# Designing a minibinder against a bacterial ribosomal-protein-alanine N-acetyltransferase

The target is a bacterial ribosomal-protein-alanine N-acetyltransferase: MNKTGTRTLETSRLILRRFTIEDADDMYNNWASDPEVTEFLTWSPHPNVDFTRQLLKDWISKYEDGAYFNWVIELKENGQAIGNISVVELNEKLEAAEIGYCMSKNYWGQGIMPEALKAVMDYLFDVVNLNRVAACHDANNPKSGRVMDKAGMKLEGTLRATGKNNKGILYDKVWHSMIKSDRC

The starting minibinder is: SLSFLSDDDLLEMQQELQEELQELMEMQRRGVGSAEEQAERAEEIEEVLDVLVEITNERRRRQQ

All structures and binding changes described here are computational predictions, not experimental observations.

## The middle of binder helix 2

Carrying Leu52Trp, the binder is predicted to interact with the target more weakly than its parent, the starting design. Leu52 only grazes target Asp126 and Val127, and with tryptophan there is no reliable placement of the binder. The indole may be too large for this spot beside the target helix.

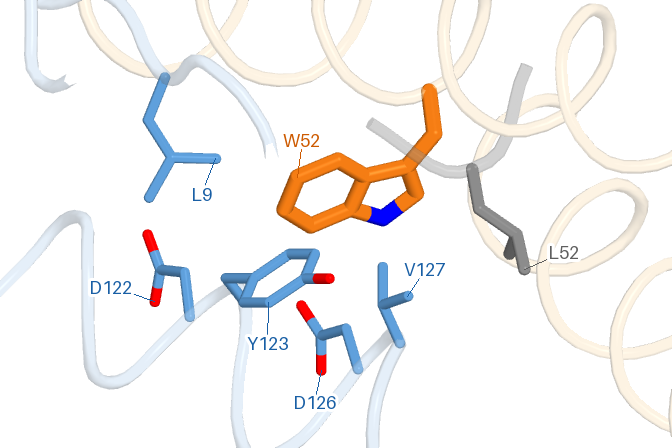
Leu52Trp near target Asp122, Tyr123, Asp126 and Val127, with the old side chain gray, the new one orange and target residues blue. The close-ups each come from a single predicted structure, whose polar contacts are dashed; some don't hold up in repeat predictions, and the text doesn't count them.

The predicted outcome of Thr56Val for engagement of the target is a large improvement, and this design becomes the parent. Both side chains rest against target Asp122. Elsewhere, binder Gln14 and Arg59 lose their packing and salt bridge, respectively, with target Asp126, and binder Met25 leaves target Thr4, so the contacts do not explain the gain. Valine keeps threonine's shape but replaces its hydroxyl with a methyl, plausibly sparing the cost of burying a polar group.

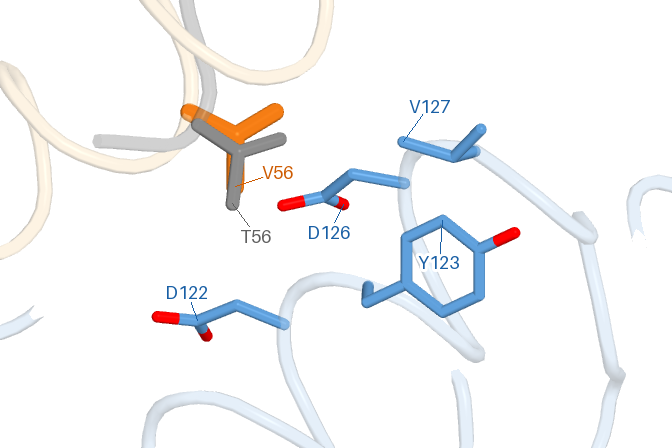
Thr56Val with target Asp122, Tyr123, Asp126 and Val127.

When Leu49Phe is introduced, the modelled complex is much weaker. Leu49 lies against Thr4 and Arg7 in the target's N-terminal loop, whereas the phenylalanine design finds no convincing binding mode. A rigid ring probably fits here less easily than an aliphatic side chain.

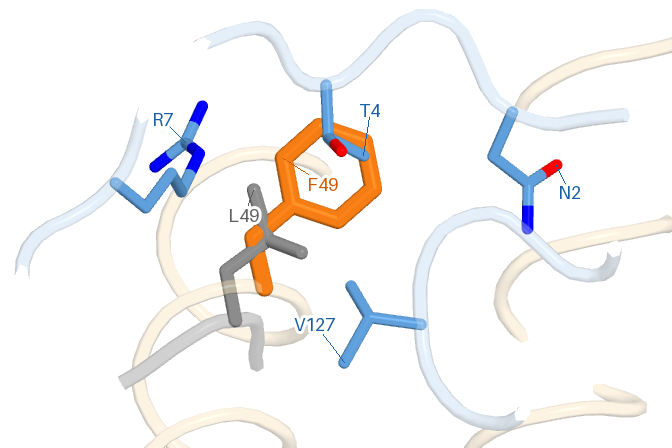
Leu49Phe with target Asn2, Thr4, Arg7 and Val127.

## The target's N-terminal loop and neighbouring helix

Under Met25Asn, in binder helix 1, predicted binding is far worse. Methionine packs against target Asn2, and asparagine hydrogen-bonds to it instead, while binder Val53 picks up target Val127. An exposed hydrogen bond competes with water and may be poor compensation for methionine's nonpolar surface. Asparagine is also a weaker helix former.

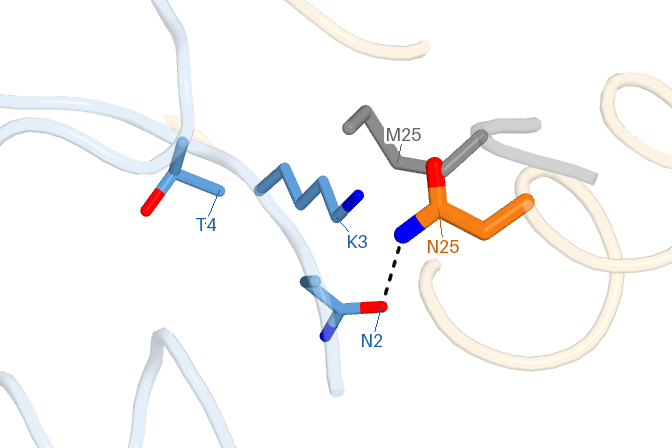
Met25Asn with target Asn2, Lys3 and Thr4.

Carrying Val56Arg, the binder is expected to hold the target far more weakly than the parent does. Arginine might seem a natural partner for target Asp122, which valine touches, but the model cannot dock this design with confidence. The position appears to suit a compact nonpolar group, despite the acids around it.

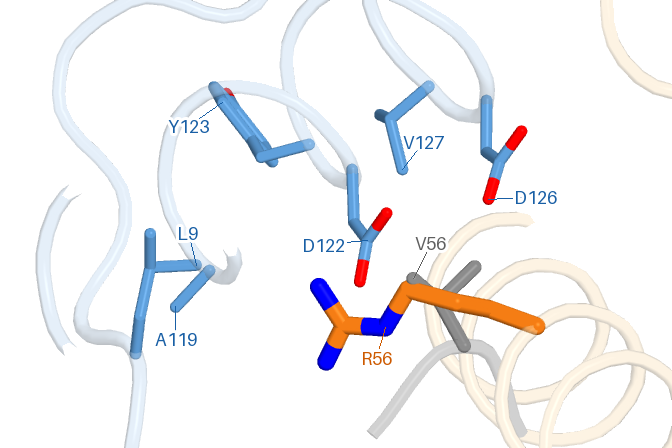
Val56Arg with target Asp122, Tyr123, Asp126 and Val127.

For Val53Ile, the computed outcome is an improvement, and the mutation is carried forward. Valine contacts target Tyr123; isoleucine keeps that contact and also reaches target Arg7. Binder Leu49 loses its packing with Arg7 and binder Asp50 its salt bridge to it. The extra carbon seems to fill space between the target's loop and helix well enough to outweigh those losses.

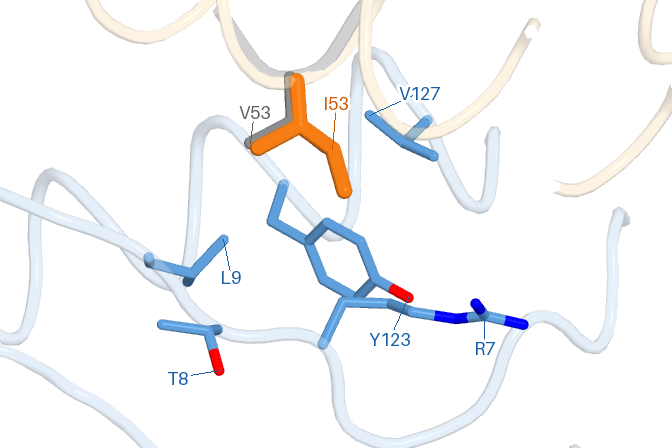
Val53Ile with target Arg7, Leu9, Tyr123 and Val127.

When Leu21Ile, Leu52Val, Ile53Thr and Asn57Lys are introduced together, the predicted complex is much weaker. In the parent, Leu21 meets target Asn2, Leu52 meets Val127, Ile53 spans Arg7 and Tyr123, and Asn57 brushes Glu10. The new design has no dependable pose. A smaller, polar residue at 53 is a reasonable suspect, but no mutation can be singled out.

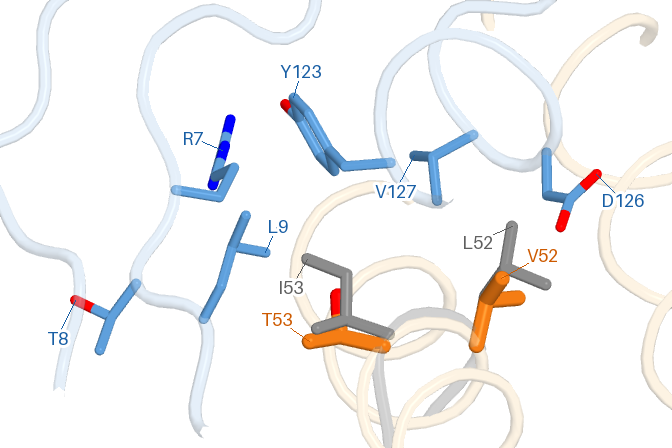
Ile53Thr and Leu52Val, laid onto the parent's pose, with target Arg7, Tyr123, Asp126 and Val127.

## Along target Asn2 to Glu10

Under Asn57Glu, predicted binding is essentially unaffected, and the parent stays. Where asparagine hardly reaches target Glu10, glutamate lies along Leu9 and Glu10 and hydrogen-bonds to the Glu10 backbone. The cost of desolvating a carboxylate near another acid may cancel the benefit of these contacts.

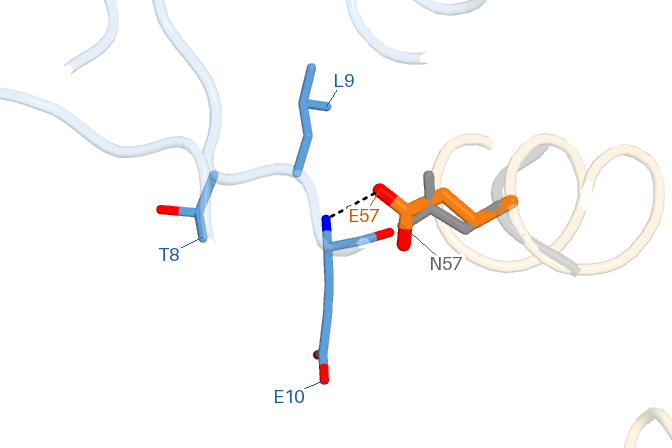
Asn57Glu with target Thr8, Leu9 and Glu10.

Carrying Gln18Glu, Val56Leu, Asn57His and Arg60Asn, the binder forms a far weaker predicted interaction than the parent. No trustworthy pose remains, and the parent has much to lose. Gln18 hydrogen-bonds to the backbone of target Asp126, and Val56 sits against Asp122 and Asp126. Arg60 bonds to the Glu10 backbone, lies over Lys118 and Ala119, and forms a salt bridge with Asp122, while Asn57 contributes little contact. Removing a positive charge and adding a negative one probably suits this acidic surface badly, though the mutations' effects cannot be separated.

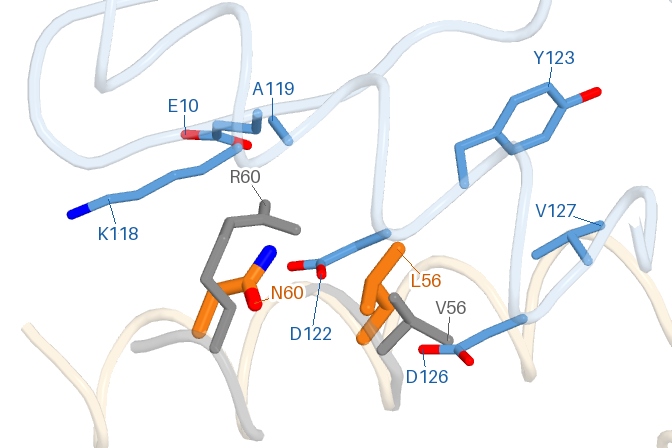
Arg60Asn and Val56Leu, laid onto the parent's pose, with target Glu10, Ala119, Asp122 and Asp126.

The outcome of Gln22Lys for engagement of the target is no real change in the prediction, so it is not kept. Glutamine, on helix 1, skims target Asn2 and Asn129, and lysine skims only Asn2. Both probably remain largely in solvent at the rim.

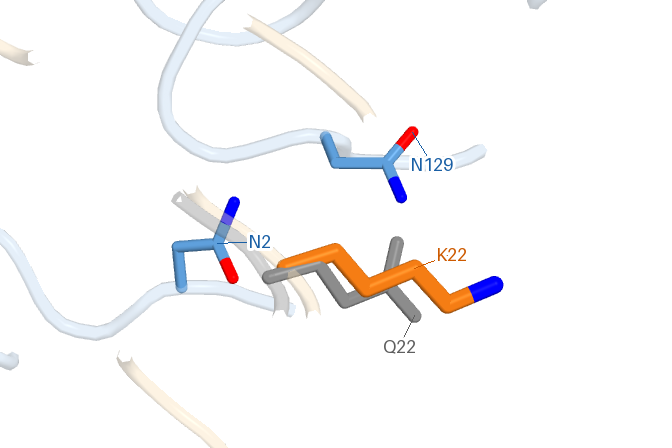
Gln22Lys with target Asn2 and Asn129.

When Leu49Val is introduced, the modelled complex is about as tight as before, and the parent is retained. Leucine contacts target Thr4, whereas valine contacts Arg7, and binder Ile53 gains target Leu9. This looks like an even trade: position 49 accepts a smaller aliphatic residue, although it did not accept phenylalanine.

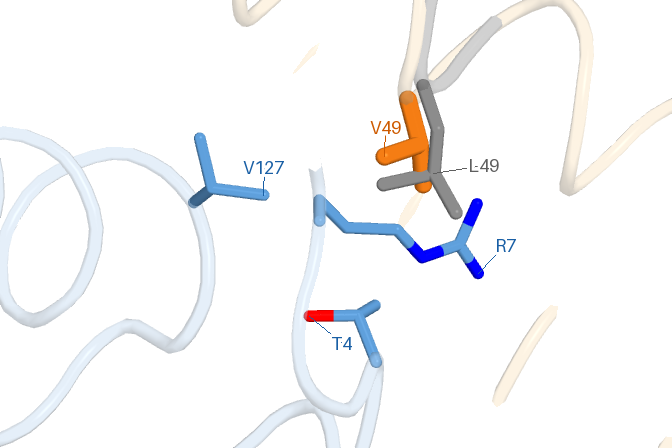
Leu49Val with target Thr4, Arg7 and Val127.

Under Ile53Ala, computed binding is much worse. Alanine reaches neither target Arg7 nor Tyr123 and makes no lasting contact. Binder Leu49 and Asp50 recover their packing and salt bridge with Arg7, but that does not rescue the design. Taken with the step from valine to isoleucine, this suggests that nonpolar filling at 53 matters more than the Asp50 ion pair.

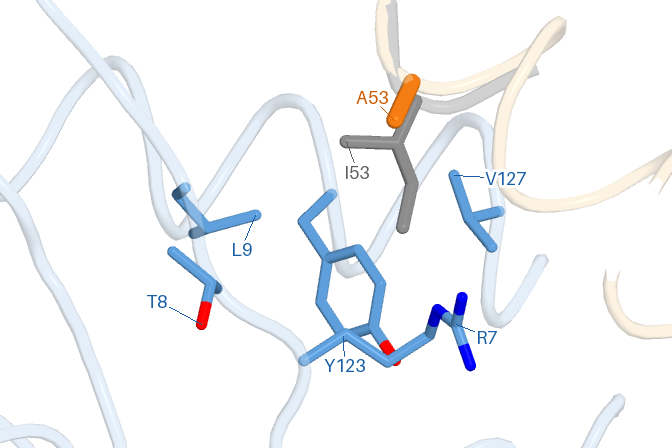
Ile53Ala with target Arg7, Leu9, Tyr123 and Val127.

Carrying Glu20Arg, Leu49Val, Ile55Val and Asn57Glu, the binder is predicted to interact more strongly than the parent, and it becomes the new parent. Val49 again trades target Thr4 for Arg7, and Glu57 again lies along Leu9 and Glu10 with its hydrogen bond to the backbone. Binder Ile53 gains target Leu9, while Arg60 loses Lys118. Positions 20 and 55 make no persistent target contact before or after, and the other two mutations were each neutral alone. The gain could come from small effects adding up or from Glu20Arg making a very acidic binder less negative; the contacts do not settle it.

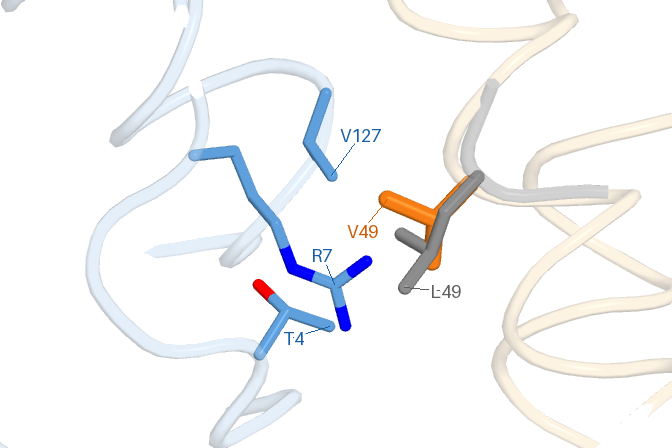
Leu49Val with target Thr4, Arg7 and Val127.

## Across both binder helices

The predicted outcome of Leu21Ser, Met25Gln, Val49Glu and Ile53Trp is a large loss. In the parent, Leu21 and Met25 cover target Asn2, Met25 also touches Lys3, Val49 meets Arg7, and Ile53 nestles among Arg7, Leu9 and Tyr123. The mutant cannot be placed with any certainty. Three nonpolar side chains turn polar and the fourth becomes much bulkier, so lost packing and crowding are both plausible.

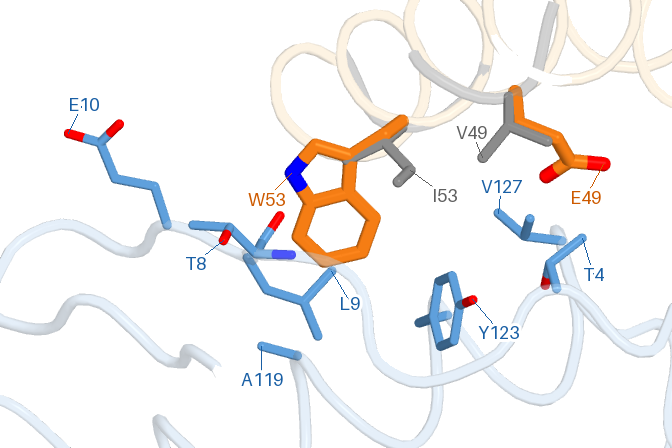
Ile53Trp and Val49Glu, laid onto the parent's pose, with target Thr4, Leu9, Tyr123 and Val127.

When Asp9Glu, Glu46Asp, Val56Arg and Glu57Asn are introduced, the complex is expected to be far weaker. Binder position 9 stays off the target, and Asp46 preserves the salt bridge to target Arg7. Asn57 keeps the hydrogen bond to the Glu10 backbone but gives up the packing along Leu9 and Glu10. Arg56 still touches Asp122 and turns valine's contact with Asp126 into a salt bridge, but comes close to the like charge of target Arg183. Binder Ile53 loses Arg7, while Leu21, Gln22 and Met25 gain contacts with target Val127, Asn2 and Thr4, respectively. Since Val56Arg alone was very damaging in an earlier parent, it is the likeliest cause, despite its new salt bridge.

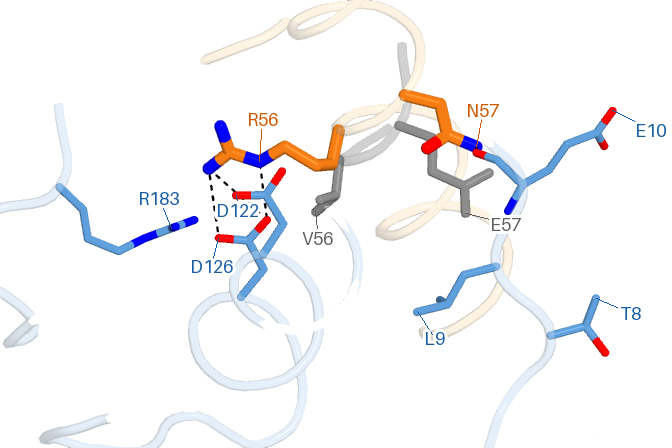
Val56Arg and Glu57Asn with target Leu9, Glu10, Asp122, Asp126 and Arg183.

Under Leu21Phe, modelled binding is far worse. The ring keeps leucine's contact with target Asn2 and adds Thr4, and binder Gln22 gains a hydrogen bond to Asn2. However, binder Met25 loses both Asn2 and Lys3, and Ile53 loses Leu9. The larger side chain appears to win its own contact by disturbing the packing of others.

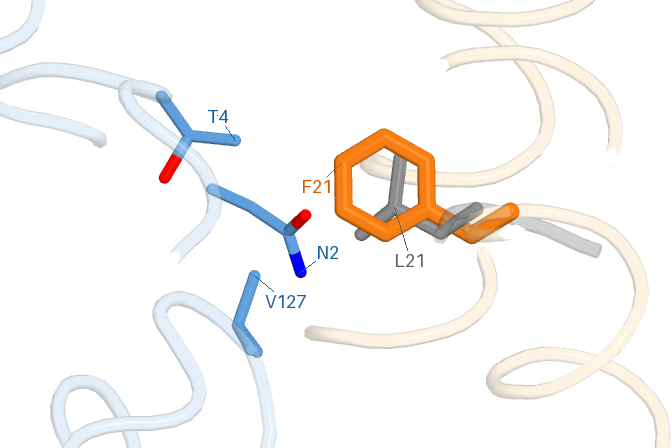
Leu21Phe with target Asn2, Thr4 and Val127.

Carrying Leu21Tyr, Ile53Val, Glu57Asn and Arg60Lys, the binder has a much weaker predicted interaction than the parent. The model offers no credible arrangement to replace Leu21 on target Asn2, Ile53 among Arg7, Leu9 and Tyr123, Glu57 along Leu9 and Glu10, and Arg60 between Glu10 and Asp122. Another ring at 21 and the return to valine at 53 both agree with earlier unfavorable results. Lysine keeps the charge at 60 without arginine's spread of hydrogen-bond donors, but its own effect is unknown.

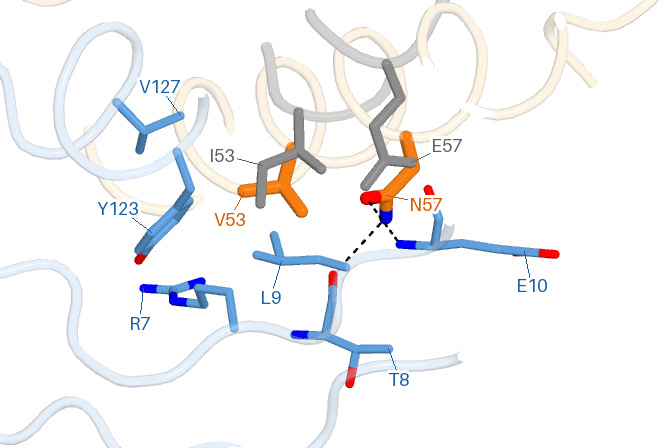
Ile53Val and Glu57Asn with target Arg7, Leu9, Glu10 and Tyr123.

The outcome of Arg60Gln is a predicted loss of engagement, and the parent stands. Glutamine still touches target Asp122 and hydrogen-bonds to it, but the salt bridge, the Ala119 contact and the bond to the Glu10 backbone all go. Arginine's length and charge seem to let it tie the target's loop and helix together in a way glutamine cannot.

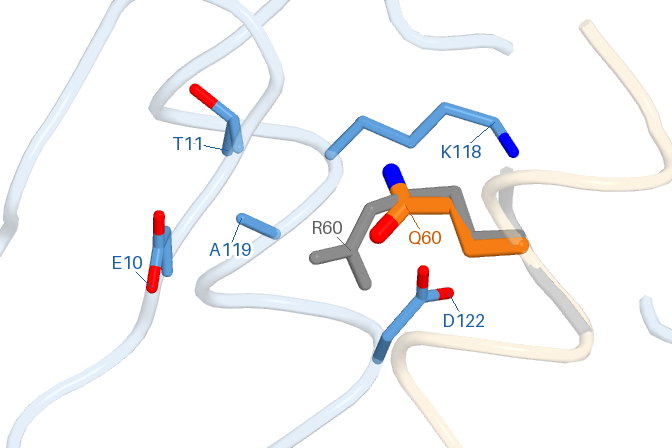
Arg60Gln with target Glu10, Ala119 and Asp122.

## What this target wants from a binder

The best design carries Glu20Arg, Leu49Val, Val53Ile, Ile55Val, Thr56Val and Asn57Glu. It is predicted to bind far better than the starting design, with a confidently modelled interface.

Its sequence is: SLSFLSDDDLLEMQQELQERLQELMEMQRRGVGSAEEQAERAEEIEEVVDVLIEVVEERRRRQQ

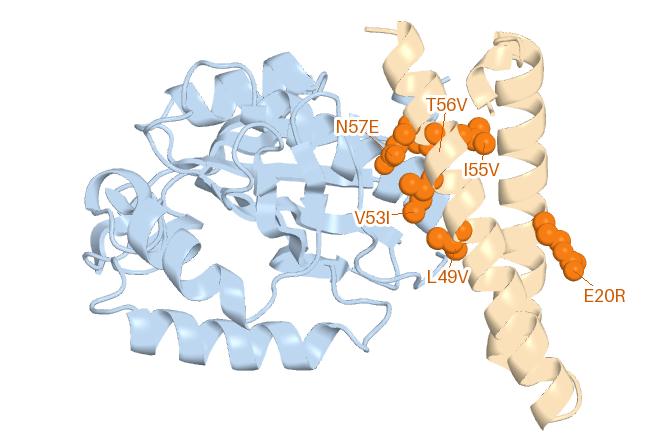
The final complex, with the target pale blue, the binder pale orange and side chains that differ from the start as orange spheres.

The predictions favor closely fitting aliphatic residues at the center of binder helix 2. Isoleucine at 53 fills the space among target Arg7, Leu9 and Tyr123, and valine at 56 rests against Asp122 and Asp126. Beside them, position 52 favors leucine over tryptophan next to target Val127, and position 49 takes leucine or valine. On helix 1, Leu21 and Met25 are the preferred cover for the target's N-terminal loop.

Around this core, the predictions favor arginine at 60, linking the target's Glu10 backbone to Asp122. Binder Glu46 pairs with target Arg7 and Gln18 bonds to the Asp126 backbone, though neither was tested alone. Positions 22 and 57 tolerate the polar substitutions tried there singly.

The predictions disfavor aromatic rings at 21, 49 and 52, a shortened side chain at 53, threonine or arginine at 56, asparagine at 25 and glutamine at 60. In these models, an added hydrogen bond or salt bridge does not make up for lost nonpolar fit.